Designing a minibinder against the transcriptional repressor NrdR

The target was bacterial NrdR, with this sequence: MRCPKCAAQDDKVIDSRESRDGTSTRRRRECLRCGTRFTTYEEVYRERLRVKKRNGQYEDFDRHKLLMGIEKSCEKRPVTTSQIEGLVDRITTELQNEFVREVPSSVIGERVMQYLRELDEVSYVRFASVYRQFCDADQFIQEIKQLSRKQLRPATPRKKHRKRMKKR

The starting minibinder had this sequence: SLSEEDLRAYLRFLMNELLAYVRRYRNGEISAEELIEKLSEYIERFRALRRMFRDREYKDLVDELVREIEEARRALAQ

This is the structural model for those sequences.
């Protein structure tokens, strides 16, 4: 630990005490260079996750918002509240372990869809239909047609409506 | 049972899933043979969905989608 008096990074721990619930440790330290005694607190650092929205804005990760979104997709489906809560807890834990400060909303949405697919396909499709912007049928057909064509024939220029006026 | 709205959402979902495979093919991530397999799989899924629709316009739309997919599959197999 950097000494508060001389900035040396050599110290020894001369006493340690855990908090009542075990979530933090108070340590009394002595600098090996100057002998200054100082106290440090140790606890597991956990930043609050922020969600980066598609529009570039940020919001705090909210377990309740995630739960409500999944519940809506599961309406009238054979999916229990216990299954939904377990899913939300699993996702929350995974995101907290994989991300330090921020997570894209796309990652959250993809994770939800991954687990919902295994749980109930209709719920998964409902969630995906809200979460993703789907192409329309015309766009789909155009993309599929390109697979069968090496080159699209250029469109013939259409006749223009400008005509020469005939003089008497 | 599924509502017509649910069936429409599922139709859009299937279209977008298949397009994801088409994109991977264009990017060289999967082979033409792999794409042909996916086209065949999704033709059957579209046909199953078609039988569930009550709306004739959507039945006709699915028939059009299947015809286009079948045409692309034949072209890729050549």
């Amino acid at each position: 630990m950097r000494c508060p008096k001389c900035a040396a990074q050599d110290d020894k721990v001369i006493d340690s005490r855990e908090s009542r619930d075990g979530t933090s440790t108070r340590r009394r330290r002595e600098c090996l260079r100057c002998g200054t005694r100082f106290t440090t607190y140790e606890e597991v650092y956990r930043e609050r996750l922020r969600v980066k929205k598609r529009n570039g804005q940020y919001e705090d990760f909210d377990r309740h918002k995630l739960l409500m979104g999944i519940e809506k997709s599961c309406e009238k489906r054979p999916v229990t509240t216990s299954q939904i809560e377990g899913l939300v807890d699993r996702i929350t834990t995974e995101l907290q372990n994989e991300f330090v400060r921020e997570v894209p909303s796309s990652v959250i949405g993809e994770r939800v869809m991954q687990y919902l697919r295994e749980l109930d396909e209709v719920s998964y499709v409902r969630f995906a239909s809200v979460y993703r912007q789907f192409c329309d049928a015309d766009q789909f057909i155009q993309e599929i047609k390109q697979l069968s064509r090496k080159q699209l024939r250029p469109a013939t220029p259409r006749k223009k409506h400008r005509k020469r006026m005939k003089k008497r | 049972s599924l509502s017509e709205e649910d069936l429409r959402a599922y139709l859009r979902f299937l279209m977008n899933e298949l397009l994801a495979y088409v994109r991977r093919y264009r990017n060289g991530e999967i082979s033409a043979e792999e794409l042909i397999e996916k086209l065949s799989e999704y033709i059957e899924r579209f046909r199953a969905l078609r039988r569930m629709f009550r709306d004739r316009e959507y039945k006709d739309l699915v028939d059009e989608l299947v015809r286009e997919i079948e045409e692309a599959r034949r072209a890729l197999a050549q």

All structures and effects on binding described here were computed, and none was confirmed by experiment.

The first mutant changed alanine 9 to tyrosine in the binder's first helix, and its predicted binding was unchanged. Alanine had only grazed the target's Val125, Ser129 and Phe134, whereas the ring lay against Arg126 and Ser129. There was evidently room for a larger side chain but no clear reward, and the starting design remained the parent.

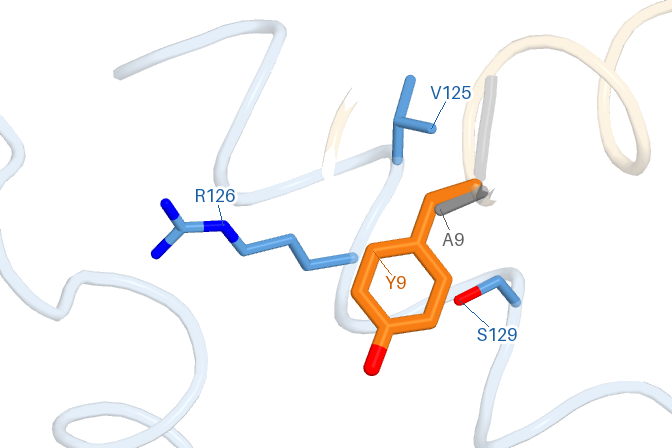
Alanine 9 to tyrosine beside Val125, Arg126 and Ser129, with the old side chain gray, the new one orange and target residues blue. In every panel, a dashed line is a polar contact in that particular model; some don't hold up in repeat predictions, and the text doesn't count them.

With leucine 65 to tryptophan, in the third helix, predicted binding held. Tryptophan kept leucine's contacts with the target's Phe140 and Ile141 and added Ala137. However, the binder shifted, losing contacts with Val122, Val125 and Arg126, so gains and losses may have cancelled.

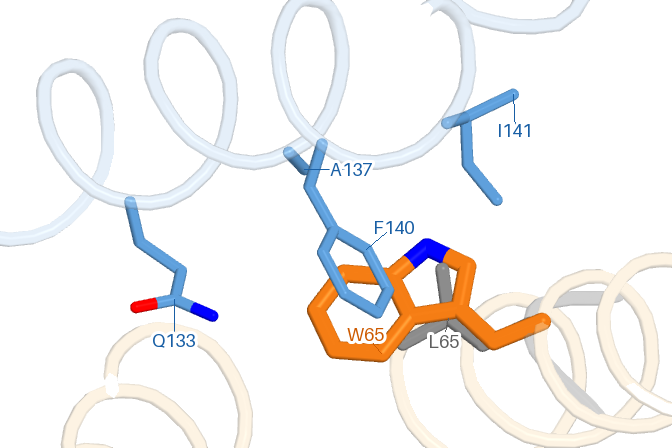
Leucine 65 to tryptophan near the target's Ala137, Phe140 and Ile141.

The binder bearing glutamate 71 to arginine and alanine 72 to aspartate was predicted to engage the target as tightly as the parent did. Arg71 found no lasting partner, while Asp72 traded alanine's contact with the target's Leu147 for Ile144 and a hydrogen bond to Ser148. The binder again moved away from Val122, Val125 and Arg126, and neither mutation was kept.

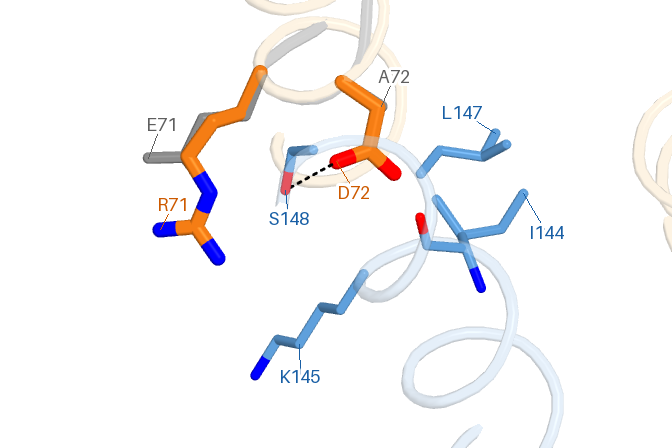
Glutamate 71 to arginine and alanine 72 to aspartate near the target's Ile144, Leu147 and Ser148.

Tyrosine 10 to phenylalanine, in the first helix, appeared to raise predicted affinity. Tyrosine had touched the target's Val125 and hydrogen-bonded to Glu121. Without the hydroxyl that bond disappeared, and the ring rested on both Val122 and Val125. A wholly nonpolar ring probably suited these valines better, and an exposed hydrogen bond is often worth little because water competes for it. This mutant became the parent.

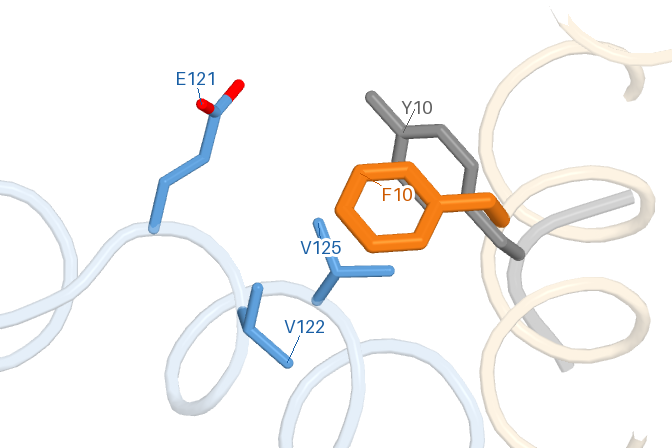
Tyrosine 10 to phenylalanine beside the target's Glu121, Val122 and Val125.

Phenylalanine 13 to tyrosine and methionine 15 to glutamine were introduced together, with no change in predicted binding. Phe13 had nestled among the target's Tyr124, Val125, Ala128 and Phe134, but tyrosine held none of them. Gln15 kept Phe140 and lost Ala137. The binder shifted and made new contacts with Phe134 and Asp136, which perhaps compensated. The parent stayed.

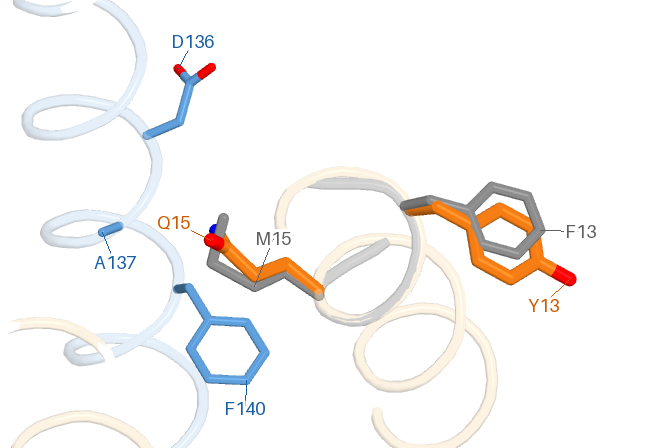
Phenylalanine 13 to tyrosine and methionine 15 to glutamine, with the target's Asp136, Ala137 and Phe140.

In terms of predicted binding, the arginine 26 to tyrosine mutant was unchanged. Near the end of the first helix, arginine had formed a salt bridge and a backbone hydrogen bond with the target's Glu143. Tyrosine leaned on Leu147 instead, suggesting that the charge pair was replaceable.

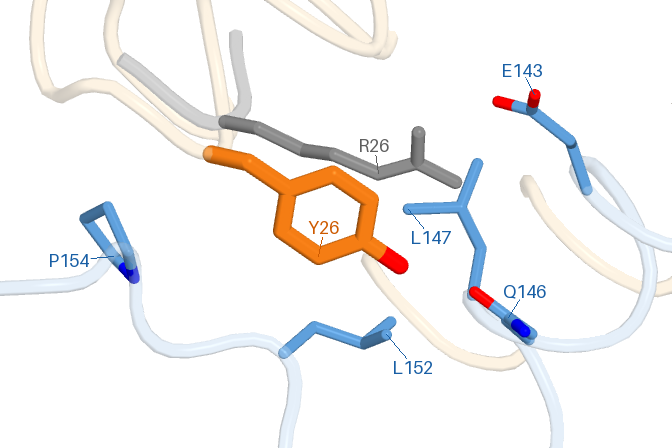
Arginine 26 to tyrosine near the target's Glu143, Gln146 and Leu147.

For phenylalanine 13 to valine, computed binding also held. The smaller side chain lost the target's Ala128 but still reached Tyr124, Val125 and Phe134, while the binder's Glu17 gained bonds to Arg117 and Tyr124. This hydrophobic patch apparently did not require a ring, though the parent kept its phenylalanine.

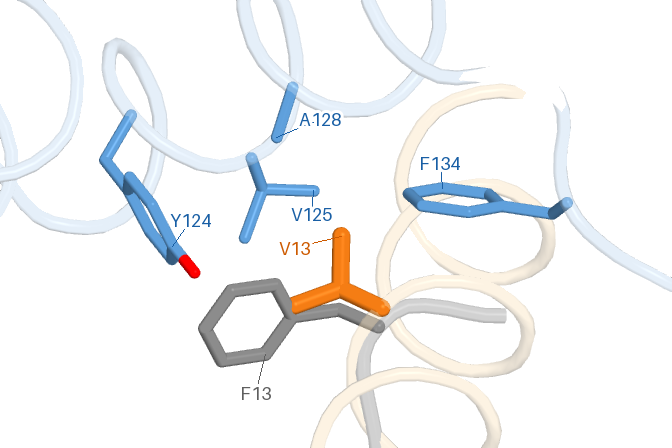
Phenylalanine 13 to valine among the target's Tyr124, Val125, Ala128 and Phe134.

The mutant carrying leucine 18 to isoleucine was modelled as binding about as well as the parent. Both isomers touched the target's Phe140, so moving the branch point seemed to matter little. A new salt bridge from the binder's Arg45 to Glu121 brought no evident benefit.

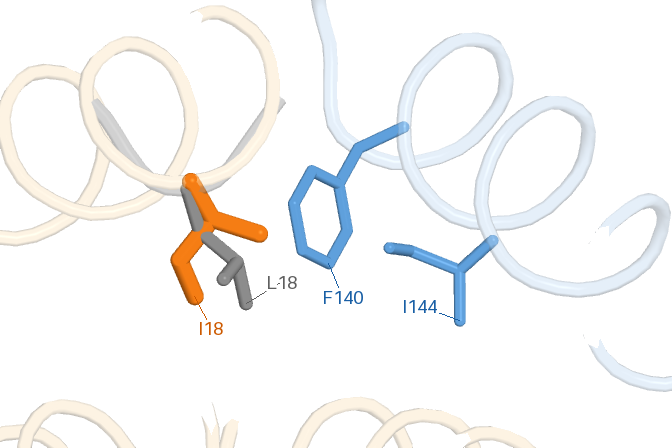
Leucine 18 to isoleucine near the target's Phe140 and Ile144.

Phenylalanine 10 to isoleucine, combined with alanine 75 to leucine, seemed to leave predicted affinity lower. Ile10 lost the target's Val122 and only brushed Val125, while Leu75, near the end of the third helix, met Ser148 as alanine had. The thinner contact at position 10 was the likelier cause, but this pair could not establish that. It was discarded.

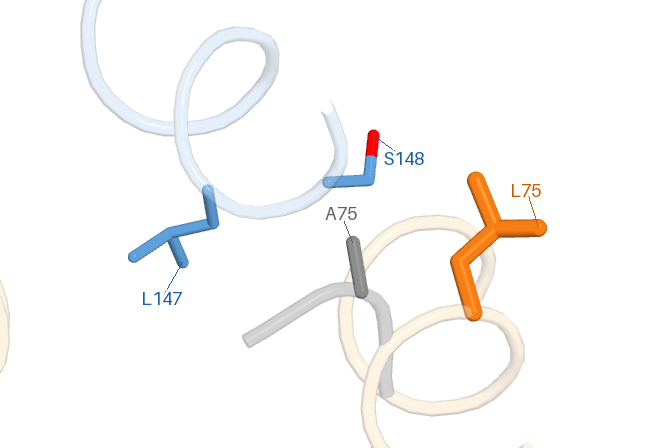
Alanine 75 to leucine beside the target's Leu147 and Ser148.

Another mutant changed leucine 2 to methionine and leucine 35 to methionine, and the predicted outcome was a decline. Leu2, in the opening loop, had touched the target's Val122, and Leu35, in the second helix, had touched Leu147. Neither methionine held its contact, perhaps because an unbranched chain is more flexible. The binder's Glu68 also lost its salt bridge to Lys145, and the parent was retained.

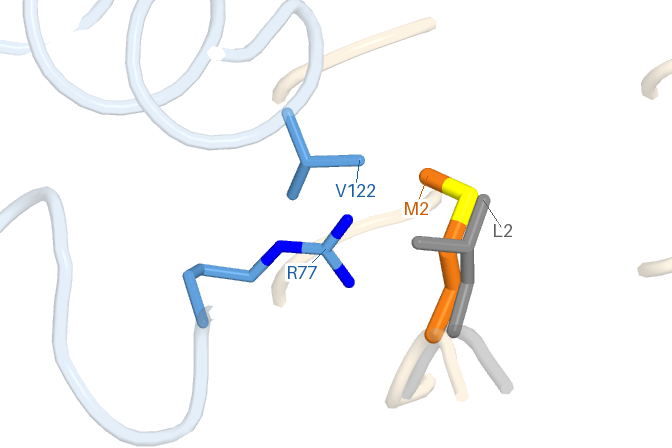
Leucine 2 to methionine near the target's Arg77 and Val122.

With phenylalanine 10 to isoleucine alone, predicted binding was impaired. Isoleucine touched the target's Val125 but not Val122, and this substitution was enough to cause a decline without Leu75. Hydrophobicity alone was therefore insufficient, and the reach and flat face of the ring probably mattered. Phe10 stayed.

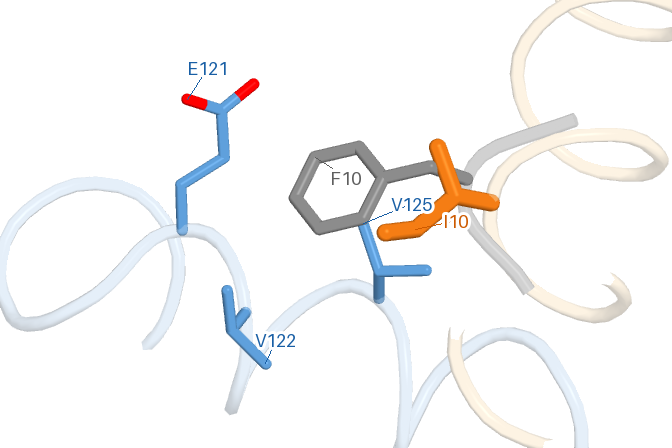
Phenylalanine 10 to isoleucine beside the target's Glu121, Val122 and Val125.

When the mutation was leucine 35 to lysine, predicted binding held. Lysine gave up the target's Leu147, and the binder settled differently, losing contacts at Val125 and Arg126 while its Asp55 paired with the target's Lys72. Leu35 seemed dispensable, although the rearrangement blurred the comparison. The parent remained in place.

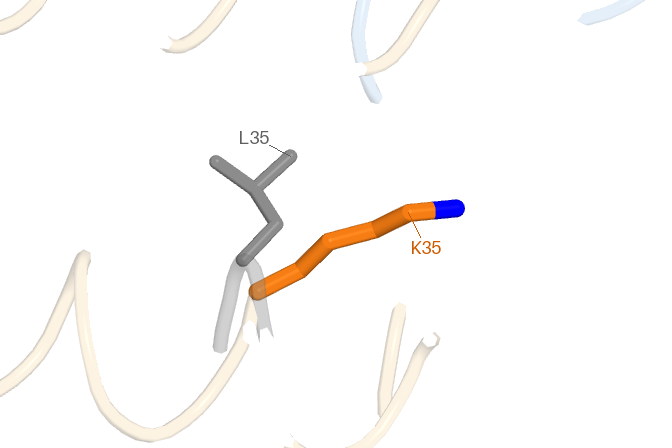
Leucine 35 to lysine, with no target residue close enough to be drawn.

A binder with alanine 9 to asparagine, arginine 26 to glutamine and alanine 72 to valine was expected to hold the target as tightly as the parent did. Asn9 made no stable contact, Gln26 exchanged the target's Glu143 for Leu147, and Val72 touched Ile144 as well as Leu147. The binder shifted here too, and the mutations were not adopted.

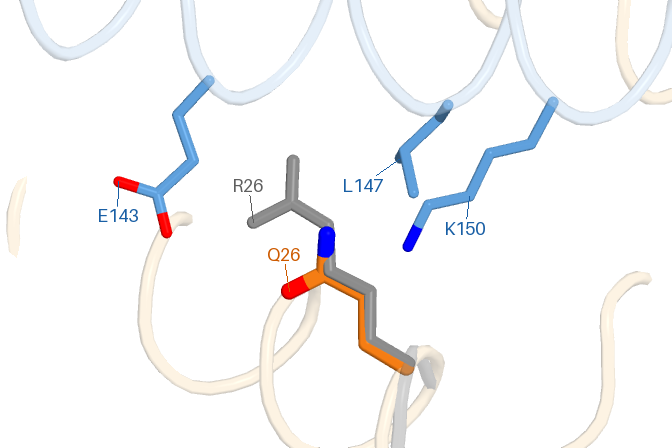
Arginine 26 to glutamine near the target's Glu143, Leu147 and Lys150.

Aspartate 6 to glutamate, phenylalanine 13 to valine and leucine 61 to asparagine together appeared to lower predicted affinity. Glu6 preserved the salt bridge to the target's Arg126, and Val13 made the same contacts as before. Polar Asn61, in the third helix, lost leucine's hold on Ala137, and the binder moved, breaking its salt bridge to Lys145. Since Val13 alone had been tolerated, Asn61 was a plausible but unproven cause. The set was dropped.

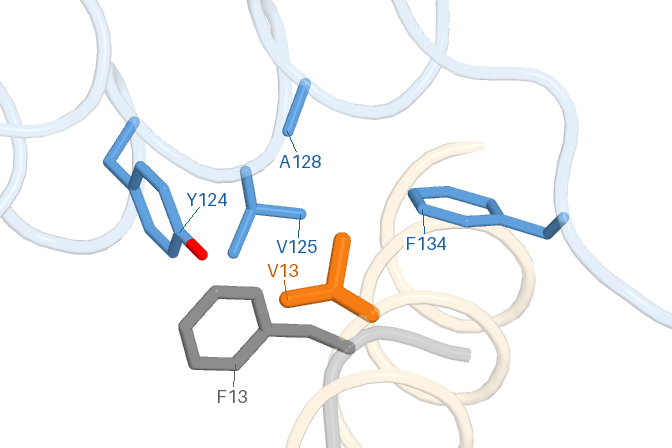
Phenylalanine 13 to valine with the target's Tyr124, Val125, Ala128 and Phe134.

A single change was made in the first helix, arginine 12 to lysine, and the predicted result was an improvement. Both side chains carry a positive charge at the end of a hydrocarbon stem, and both lay against the target's Phe134, so the contacts did not explain the gain. This mutant became the parent.

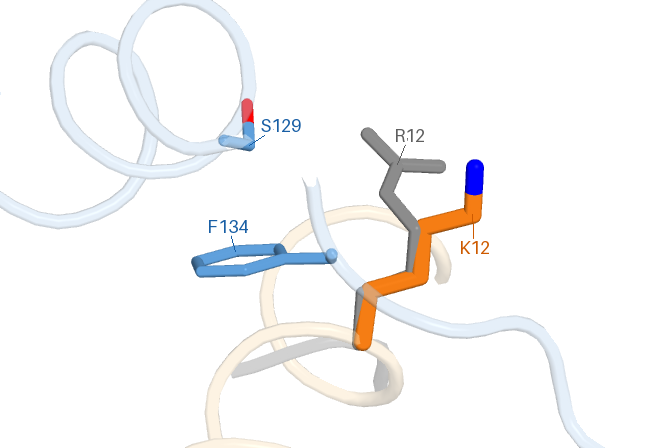
Arginine 12 to lysine beside the target's Ser129 and Phe134.

For the mutant with alanine 9 to leucine and arginine 26 to proline, computed binding was improved. Leu9 reached the target's Arg126, while Pro26 gave up arginine's bonds to Glu143 and Gln146 and touched Leu152. Proline usually disrupts helices, but may have been tolerated so near the end of one. Neither mutation could be credited alone, particularly as tyrosine at position 9 had reached Arg126 without benefit. Both were carried forward.

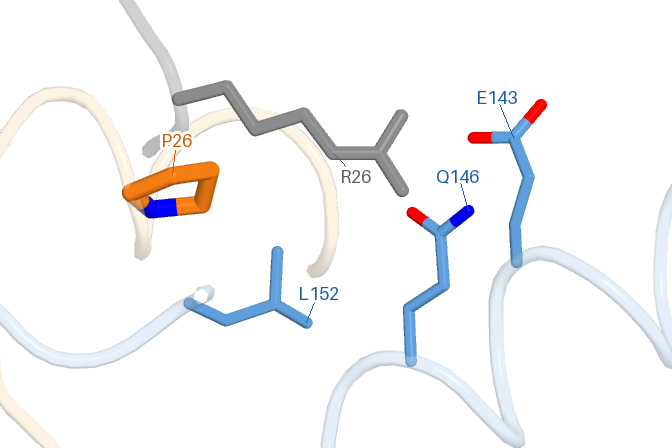
Arginine 26 to proline near the target's Glu143, Gln146 and Leu152.

With leucine 14 to tyrosine, asparagine 16 to threonine and glutamate 71 to lysine, predicted binding improved. Position 14 had no regular partner before or after, and position 71 still only skimmed the target's Ser148. Thr16, like asparagine, touched Phe134 and hydrogen-bonded to the backbone of Cys135. Elsewhere the binder's Met15 gained Asp136 and its Phe46 gained Phe140, so any benefit may have been indirect. All three mutations entered the parent.

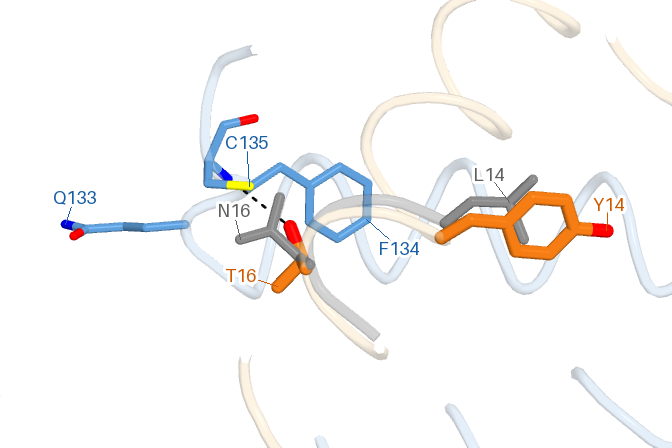
Leucine 14 to tyrosine and asparagine 16 to threonine, with the target's Gln133, Phe134 and Cys135.

The binder bearing leucine 2 to glutamate, phenylalanine 10 to tryptophan and proline 26 to phenylalanine was predicted to engage the target far less tightly than the parent did. Glu2 scarcely reached the target's Val122, and Trp10 lost it while keeping Glu121 and Val125. Phe26 met Gln146 and Leu147, where proline no longer had a consistent partner. Uncovering Val122 was a reasonable explanation, though the mutations were not tested separately. The parent was kept.

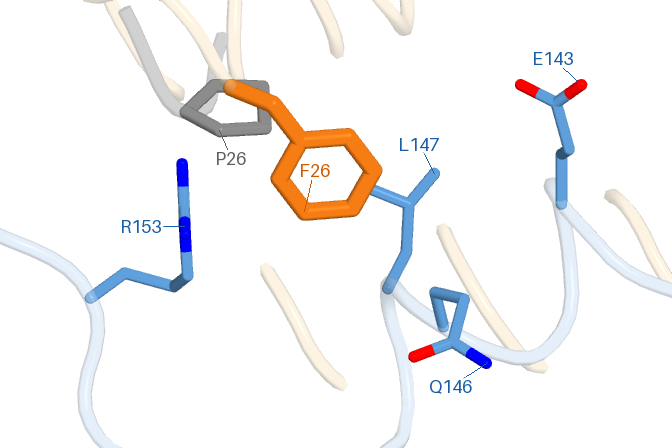
Proline 26 to phenylalanine near the target's Glu143, Gln146 and Leu147.

That parent was the best design overall, with a confidently modelled interface and far better predicted binding than the start. It carried Leu9, Phe10, Lys12, Tyr14, Thr16, Pro26 and Lys71, in this sequence: SLSEEDLRLFLKFYMTELLAYVRRYPNGEISAEELIEKLSEYIERFRALRRMFRDREYKDLVDELVREIEKARRALAQ

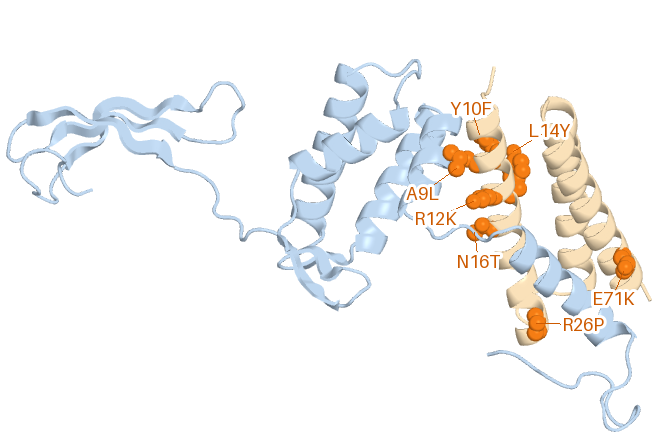
The final complex, with the target pale blue, the binder pale orange and side chains that differ from the start as orange spheres.

The predictions favored a largely hydrophobic face built on the binder's first and third helices. The clearest preference was for phenylalanine at position 10, spanning the target's Val122 and Val125, with Leu2 alongside. Phenylalanine or valine at position 13 suited the patch around Tyr124 and Phe134, and lysine was preferred to arginine at position 12. The binder's Met15, Leu18, Leu19, Phe46, Leu65 and Ile69 gathered around the target's Phe140, while its Val22, Tyr25, Leu35 and Ala72 covered Leu147, though several of these were never varied.

Polar contacts supported this face: a small polar residue at position 16 bonded to the backbone of the target's Cys135, an acid at position 6 paired with Arg126, and the binder's Arg23 paired with Glu143. Arginine was not needed at position 26. Leu9 and Pro26 were favored only as a pair, and Tyr14, Thr16 and Lys71 only as a group.

The predictions argued against isoleucine or tyrosine at position 10. More tentatively, since these changes came in combinations, they argued against tryptophan there, against replacing Leu2, and against a polar residue at position 61. Extra bulk at position 65 and new polar bonds at the margins brought no predicted advantage.